Engineer: The target is a DUF6891 domain-containing protein from Nocardioides: MTEPDARRRAEDGLRHLARLQVRTGLHPPETVLAELVEAIEVELPGTDPQVLARAWIAAETAALRVEAARWPEVTGHDRLVSALTDLRNRGVAVRAGVADRAAAGRDLDPGELRGVLWFTHPDVWHSLDHGVLEVTLCYPDLTDAAPGDDLLSGVLRVLARHQVPAAFERGRLLLSVTWQARP

The starting design is a 68-residue minibinder: GLIDEIEALFERLYRAGPRYAARGYKAYKALIKAKKLYRRYIERNPDNPDPEVERKIREYLDEARSYL

Backbone model:
Amino acid sequence: MTEPDARRRAEDGLRHLARLQVRTGLHPPETVLAELVEAIEVELPGTDPQVLARAWIAAETAALRVEAARWPEVTGHDRLVSALTDLRNRGVAVRAGVADRAAAGRDLDPGELRGVLWFTHPDVWHSLDHGVLEVTLCYPDLTDAAPGDDLLSGVLRVLARHQVPAAFERGRLLLSVTWQARP
Amino acid sequence: GLIDEIEALFERLYRAGPRYAARGYKAYKALIKAKKLYRRYIERNPDNPDPEVERKIREYLDEARSYL
């Protein structure tokens, strides 16, 4: 591998990360910028990481706005958002874009929570690419819901009410939805 | 050398296809941390690297390998 080829691959990978972060829409803009600046500083020495990160974020945001203008009035993602809101109202915390189980449990209100539904950025990226969002459903003590549990049955009923196709397989909920967060 | 190991793992990650599947993203983050430490603390004085920094870099490399 020549050094220019390696640098081009790094640049392509970093632009792809910018695209994923913008389309996910779960991190504050300053967090997205900081992650990209760090990665560019490390991978593309001799550049201005702030300038590149901002340019890539702006370009990907503009591209997403063009695409979103063509989306149906109500998308599968909109129905997912409604379902997740309904779940929150029923005492199921929703932790979107967390790194892992420990992060999903951080700062939980110990009050009247019935469960925690959580998923990671890579889970969102899988939905972007393949139309399936894999999520974990657990109790407030972070033990996973199992087949036959009332918590799981209740979550499946809410998802069905909001027309989010869902199955429970291998310890996770598989939601048939393409992530389409509006810019 | 150490930088060669870091670069080889980046190349392996970038060749793997969908770059940011869950395991790939964890490997990527570990590799960024390893390379950041290398650039900050070793690259400028490669003949006398701090052994504690080298150990930390190798921990990140082992972490990245575990995901790849």
């Amino acid at each position: 591998m020549t050094e220019p080829d390696a640098r081009r691959r790094a640049e392509d990978g970093l632009r792809h990360l910018a695209r994923l972060q913008v389309r996910t829409g779960l991190h504050p803009p300053e967090t997205v910028l900081a992650e990209l600046v760090e990665a560019i500083e490390v991978e593309l020495p001799g550049t201005d990481p702030q300038v590149l990160a901002r340019a890539w974020i702006a370009a990907e945001t503009a591209a997403l706005r063009v695409e979103a203008a063509r989306w149906p009035e109500v998308t599968g993602h909109d129905r997912l958002v409604s379902a997740l809101t309904d779940l929150r109202n029923r005492g199921v915390a929703v932790r979107a874009g967390v790194a892992d189980r420990a992060a999903a449990g951080r700062d939980l209100d110990p009050g009247e929570l019935r469960g925690v539904l959580w998923f990671t950025h890579p889970d969102v990226w899988h939905s972007l690419d393949h139309g399936v969002l894999e999520v974990t459903l657990c109790y407030p003590d972070l033990t996973d819901a199992a087949p036959g549990d009332d918590l799981l049955s209740g979550v499946l009923r809410v998802l069905a009410r909001h027309q989010v196709p869902a199955a429970f397989e291998r310890g996770r909920l598989l939601l048939s939805v393409t992530w389409q967060a509006r810019p | 050398g150490l930088i060669d190991e870091i670069e080889a793992l980046f190349e392996r990650l970038y060749r793997a296809g969908p770059r940011y599947a869950a395991r790939g993203y964890k490997a990527y983050k570990a590799l960024i941390k390893a390379k950041k430490l290398y650039r900050r603390y070793i690259e400028r004085n490669p003949d006398n690297p701090d052994p504690e920094v080298e150990r930390k870099i190798r921990e990140y490399l082992d972490e990245a390998r575990s995901y790849l």

What is the site like?

Analyst: It is mostly helical. The target offers nonpolar side chains such as Leu17, Val42, Pro122 and Trp125, alongside Arg9 and the acidic Glu35, Glu38 and Glu43. Every structure, gain, loss and tie here is a computational estimate, not a measurement.

Engineer: Is the candidate with binder swaps Y14L and I32N an upgrade or a downgrade?

Analyst: A large predicted downgrade. The binder's Tyr14, in its first helix, packs on target Arg9 and Ala10 and hydrogen-bonds to Glu43. Its Ile32, in the second helix, rests on target Glu38, Ala39, Val42 and Glu43. The candidate has no reliable pose, so neither swap can be singled out.

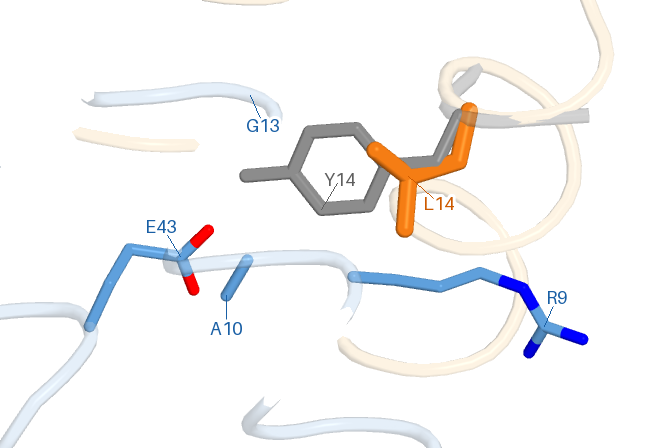
Y14L on the earlier pose near target Arg9, Ala10 and Glu43, with the old side chain gray, the new orange and target residues blue. The close-ups each come from a single predicted structure, whose polar contacts are dashed; the text counts only contacts that most of the models share.

Engineer: Could I32Y with K35Y boost predicted binding?

Analyst: No, predicted binding falls sharply, again without a dependable pose. Tyrosine may crowd position 32, and it cannot reproduce binder Lys35's salt bridge to target Glu43.

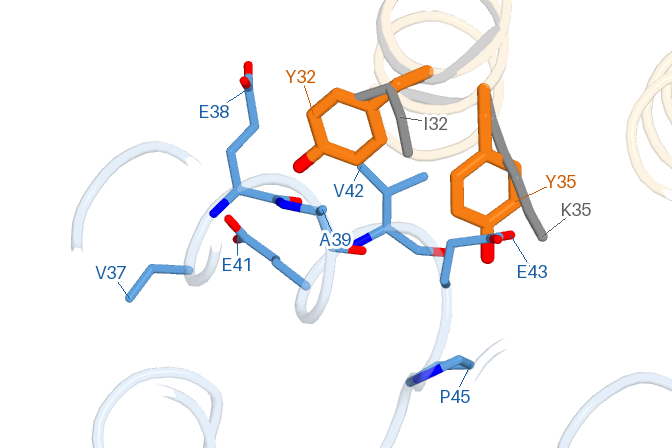
I32Y and K35Y on the earlier pose, near target Glu38, Val42 and Glu43.

Engineer: How do Y28W and R39L rate for predicted affinity?

Analyst: Positive, most likely. In the binder's second helix, Tyr28 only grazes target Leu14, Leu17 and Ala39, whereas the larger tryptophan packs on them and on Glu35, plausibly filling spare room. Binder Leu39 packs on target Val42, replacing arginine's hydrogen bond to that residue's backbone. Both swaps enter the working design.

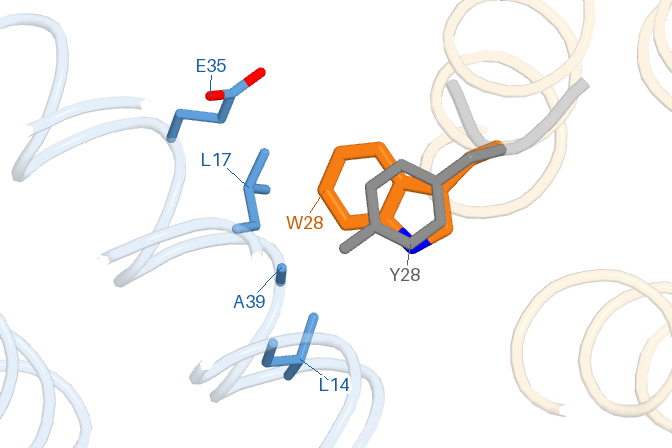
Y28W among target Leu14, Leu17, Glu35 and Ala39.

Engineer: Are Y20E and Y25F expected to reduce binding?

Analyst: Yes, greatly, in the prediction. Binder position 20 has no steady contact before or after. In mid-helix, binder Tyr25 hydrogen-bonds to target Gln21 and Glu35 and packs on Glu35, Pro122 and Trp125. Phenylalanine packs on target Leu17 and Trp125 but cannot make those bonds, a possible cause.

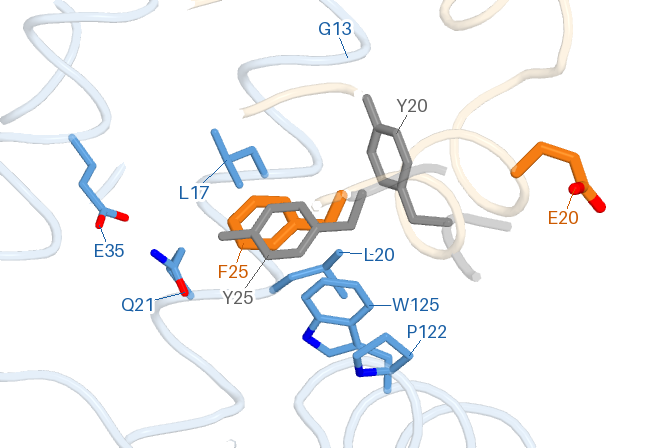
Y25F and Y20E near target Leu17, Gln21, Glu35 and Trp125.

Engineer: Is modelled binding diminished with A22V and I32K?

Analyst: Yes, it is predicted to be much diminished, with no trustworthy pose. Binder Ala22 rests on target Pro122, and Ile32 on Glu38, Ala39 and Val42. Despite the nearby acids, lysine may suit that partly nonpolar patch poorly.

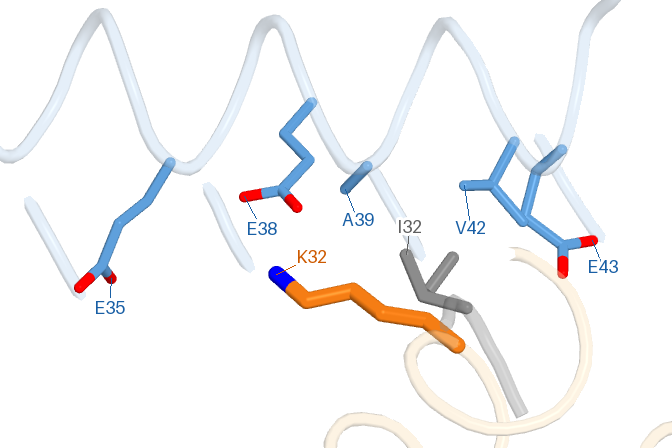
I32K near target Glu38, Ala39 and Val42.

Engineer: Relative to the working design, would A22L and Y25V be expected to raise or lower binding?

Analyst: They are predicted to lower it, by a lot. Both new side chains pack on target Trp125, but they give up the Pro122 contacts, and valine has no hydroxyl for Gln21 and Glu35.

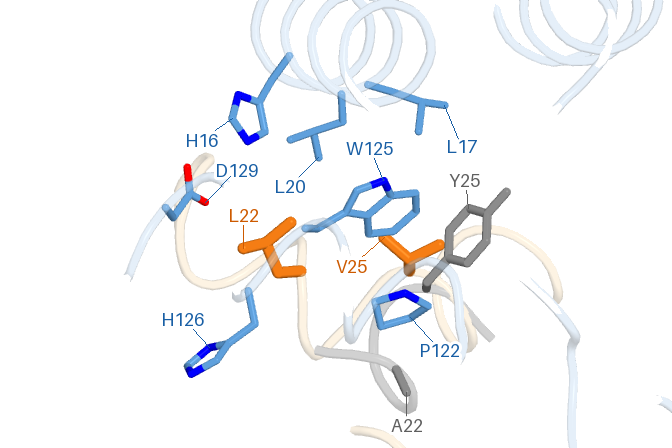
Y25V and A22L near target Pro122 and Trp125.

Engineer: Is A22R an upgrade or a downgrade?

Analyst: A predicted upgrade, and it joins the working design. Binder Arg22 trades alanine's packing on target Pro122 for a salt bridge to Asp123, which may outweigh repulsion from the target's nearby Arg172.

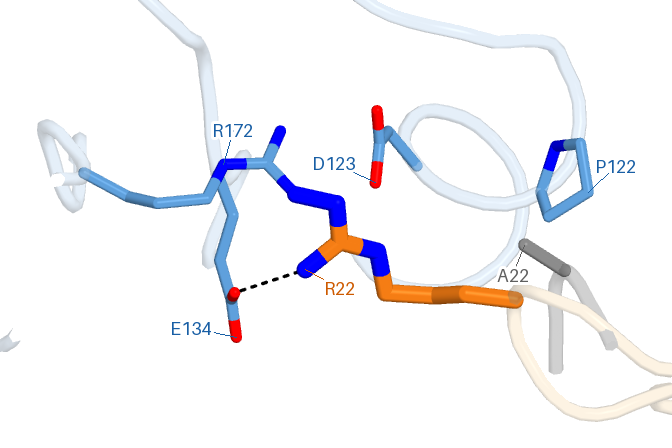
A22R near target Pro122, Asp123 and Arg172.

Engineer: Could Y25S with K35V strengthen computed binding?

Analyst: No, it is expected to weaken it severely, and no convincing pose emerges. Serine is probably too short to reach binder Tyr25's partners, and valine lacks the charge to pair with target Glu43.

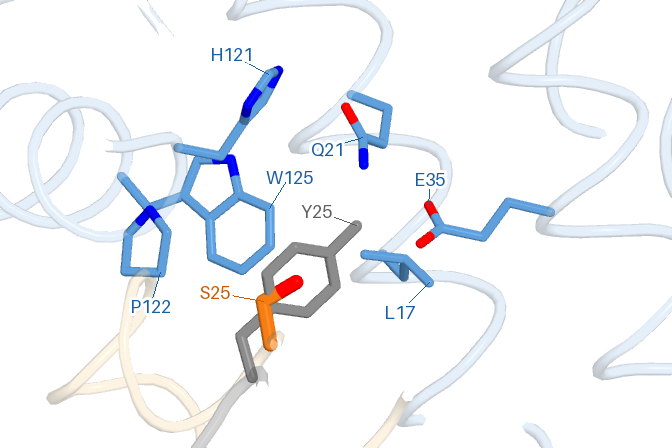
Y25S on the earlier pose, near target Gln21, Glu35 and Trp125.

Engineer: Are K26W and K35F positive, negative or null for predicted affinity?

Analyst: Strongly negative, most likely. Binder Trp26 packs on target loop residues Val98 and Ala99, and Phe35 keeps the contact with Val42. But the lysines' salt bridges to target Asp100 and Glu43 disappear, and the rings apparently do not compensate.

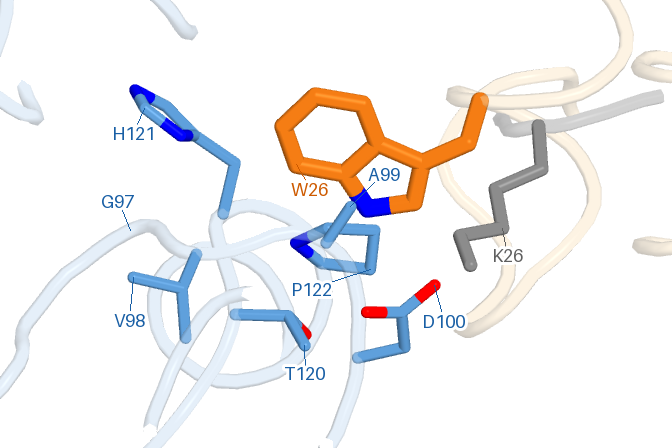
K26W beside target Val98, Ala99 and Asp100.

Engineer: Do I32N and K36Y reduce modelled binding?

Analyst: Yes, the predicted drop is large. The binder adopts a different pose, with neither new residue in steady contact. Its Ile32 packing is lost, along with Lys36's packing on target Val42 and salt bridge to Glu38.

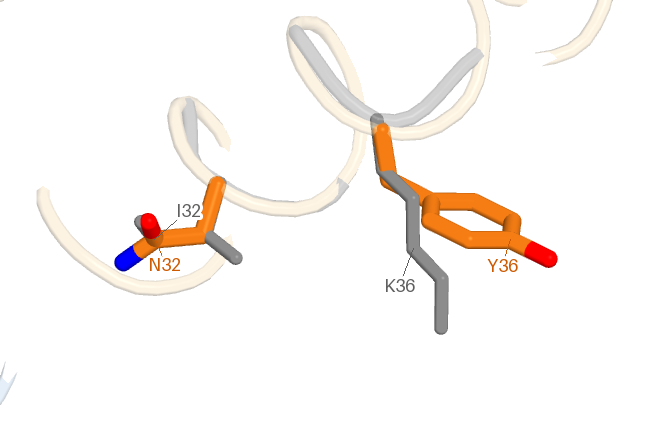
I32N and K36Y with the old binder laid onto the new pose, and no target residue close enough to draw.

Engineer: Is computed binding diminished with P18K and R22V?

Analyst: No, predicted binding is about level, and the working design stays. In the binder's loop, Lys18 loses proline's contact with target His16. Binder Val22 packs on target Pro122 instead of pairing with Asp123. That salt bridge seems dispensable here, though a new one between binder Arg19 and target Glu43 may compensate.

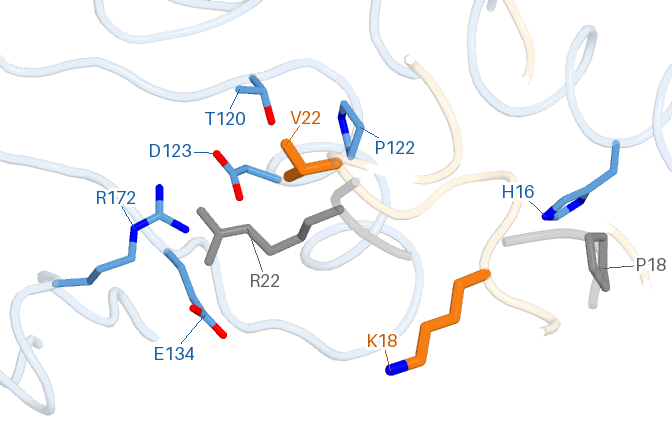
R22V and P18K near target His16, Pro122 and Asp123.

Engineer: Is L39R predicted to raise or lower binding?

Analyst: Lower it, most likely. Restoring the binder's arginine recovers the hydrogen bond to target Val42's backbone but loses the packing on that residue. This lone swap supports leucine's own contribution, probably through nonpolar contact.

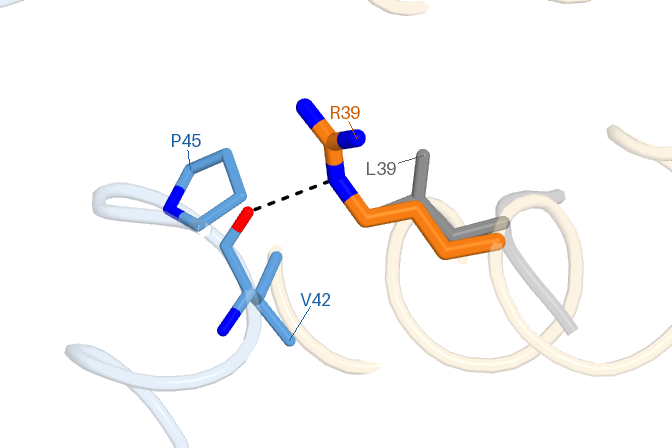
L39R near target Val42 and Pro45.

Engineer: Is Y25F with L39A an upgrade or a downgrade?

Analyst: A steep predicted downgrade. Binder Phe25 again lacks the hydrogen bonds to target Gln21 and Glu35, while binder Ala39 seems too short to reach target Val42.

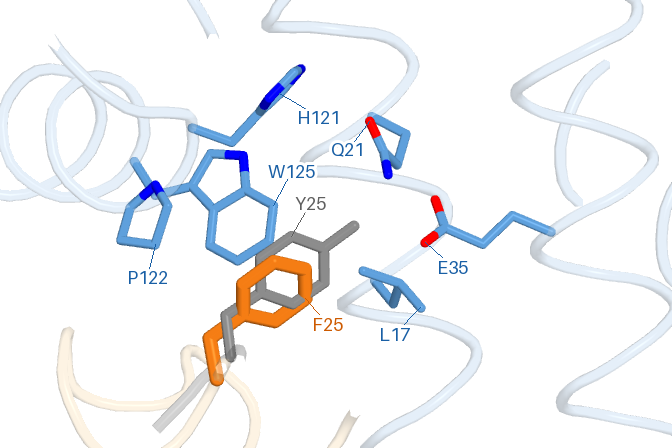
Y25F near target Leu17, Gln21, Glu35 and Trp125.

Engineer: Could A21Y with Y25P boost modelled binding?

Analyst: No, it is expected to cut binding heavily. Binder Ala21 only brushes target Pro122, while tyrosine there hydrogen-bonds to His16 and Asp129. But binder Pro25 keeps only the contact with target Trp125, and proline may also strain the helix.

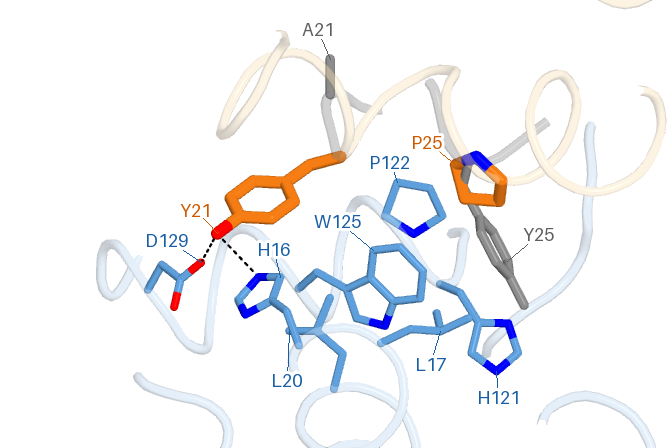
Y25P and A21Y near target His16, Trp125 and Asp129.

Engineer: How do E11K and I32V rate for computed affinity?

Analyst: Negative, most likely. Reversing the charge of binder Glu11, in the first helix, removes its salt bridge to target Arg9. The shorter binder Val32 still packs on target Glu38 and Ala39 but misses Val42. Either loss could matter.

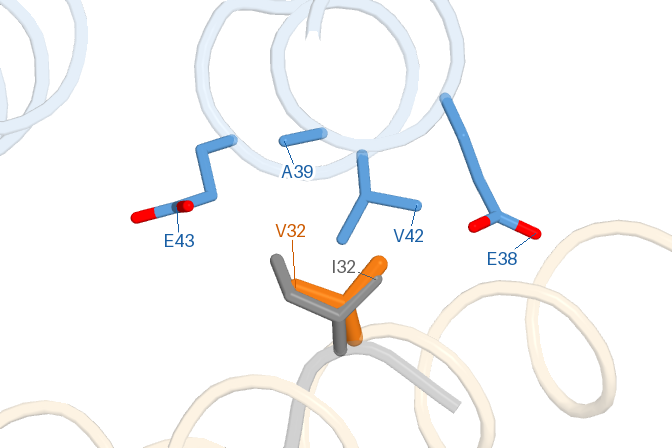
I32V near target Glu38, Ala39 and Val42.

Engineer: Is Y25F alone expected to reduce binding?

Analyst: Yes, the predicted loss is large. Removing just the hydroxyl costs the hydrogen bonds to target Gln21 and Glu35, and the ring now packs only on Trp125. A new salt bridge from binder Lys29 to target Glu35 does not rescue it. The hydroxyl probably anchors the ring, which fits every replacement tried here.

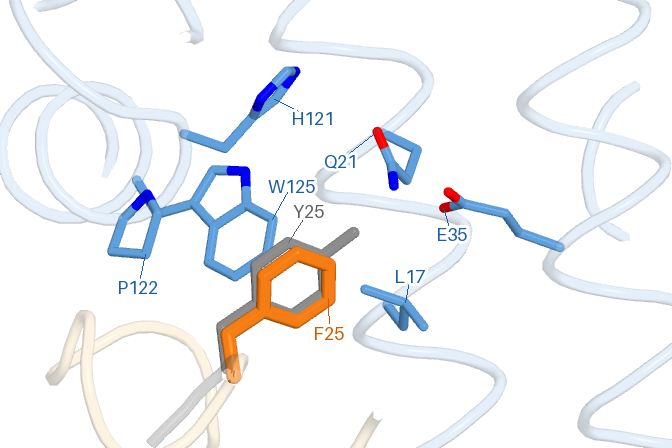
Y25F near target Gln21, Glu35, Pro122 and Trp125.

Engineer: Is modelled binding diminished with R19Q and Y20F?

Analyst: No, it is predicted to be enhanced, and both swaps enter the working design. At the start of the binder's second helix, Gln19 gives up arginine's salt bridge to target Asp129 and only skims His130. Binder Phe20 packs on target Gly13, which tyrosine only grazes. Meanwhile, binder Ala21 settles on target Trp125, and binder Arg22 moves from target Asp123 to hydrogen-bond with His126. Closer packing may explain the gain, but neither swap is tested alone.

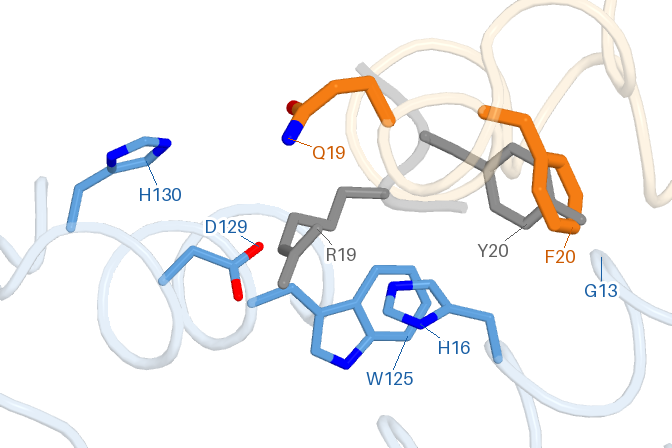
R19Q and Y20F near target Gly13, Asp129 and His130.

Engineer: Would A21E and R22N be expected to raise or lower binding?

Analyst: Neither; predicted binding stays about the same, so they are not kept. Binder Glu21 loses alanine's packing on target Trp125. Binder Asn22 exchanges the hydrogen bond to target His126 for bonds to Thr120 and Asp123, perhaps an even trade.

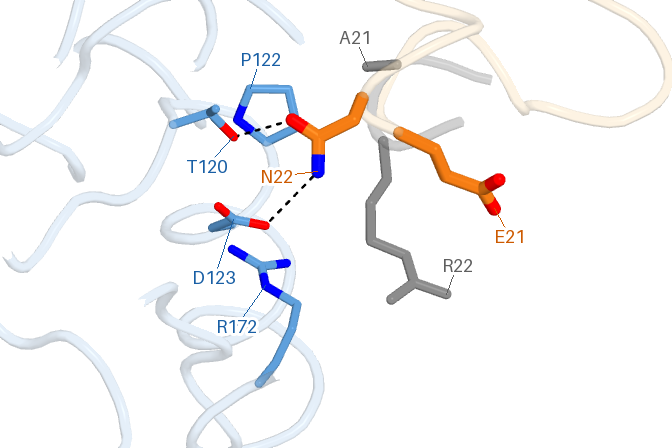
R22N and A21E near target Thr120, Pro122 and Asp123, with the old binder laid onto the new pose.

Engineer: Which design comes out best?

Analyst: The one carrying R19Q, Y20F, A22R, Y28W and R39L. It is predicted to bind far better than the start, with a confidently modelled interface: GLIDEIEALFERLYRAGPQFARRGYKAWKALIKAKKLYLRYIERNPDNPDPEVERKIREYLDEARSYL

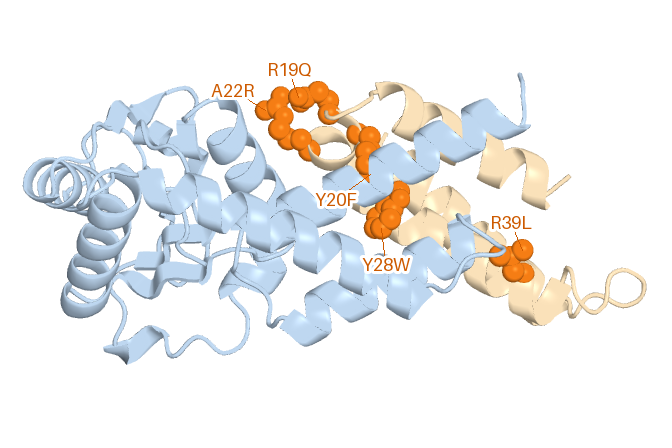
The final complex, with the target pale blue, the binder pale orange and the changed side chains as orange spheres.

Engineer: What does this target want from a binder?

Analyst: The predictions favor a second helix that combines close packing with well-placed polar groups. The clearest cases are binder Tyr25, whose hydroxyl reaches target Gln21 and Glu35, and Leu39, against target Val42. Paired swaps also favor a large aromatic at binder position 28, against target Leu14 and Leu17, isoleucine at 32, and Phe20 alongside Gln19. Arginine beats alanine at binder position 22, though valine and asparagine hold level in combinations.

With less certainty, the predictions favor keeping binder Lys26, Lys35 and Lys36 near the target's acids, Glu11 facing target Arg9, and Tyr14 bonded to target Glu43. They argue against removing the binder's Tyr25 hydroxyl, putting smaller, polar or bulky residues at 32, or trading those lysines for aromatic rings.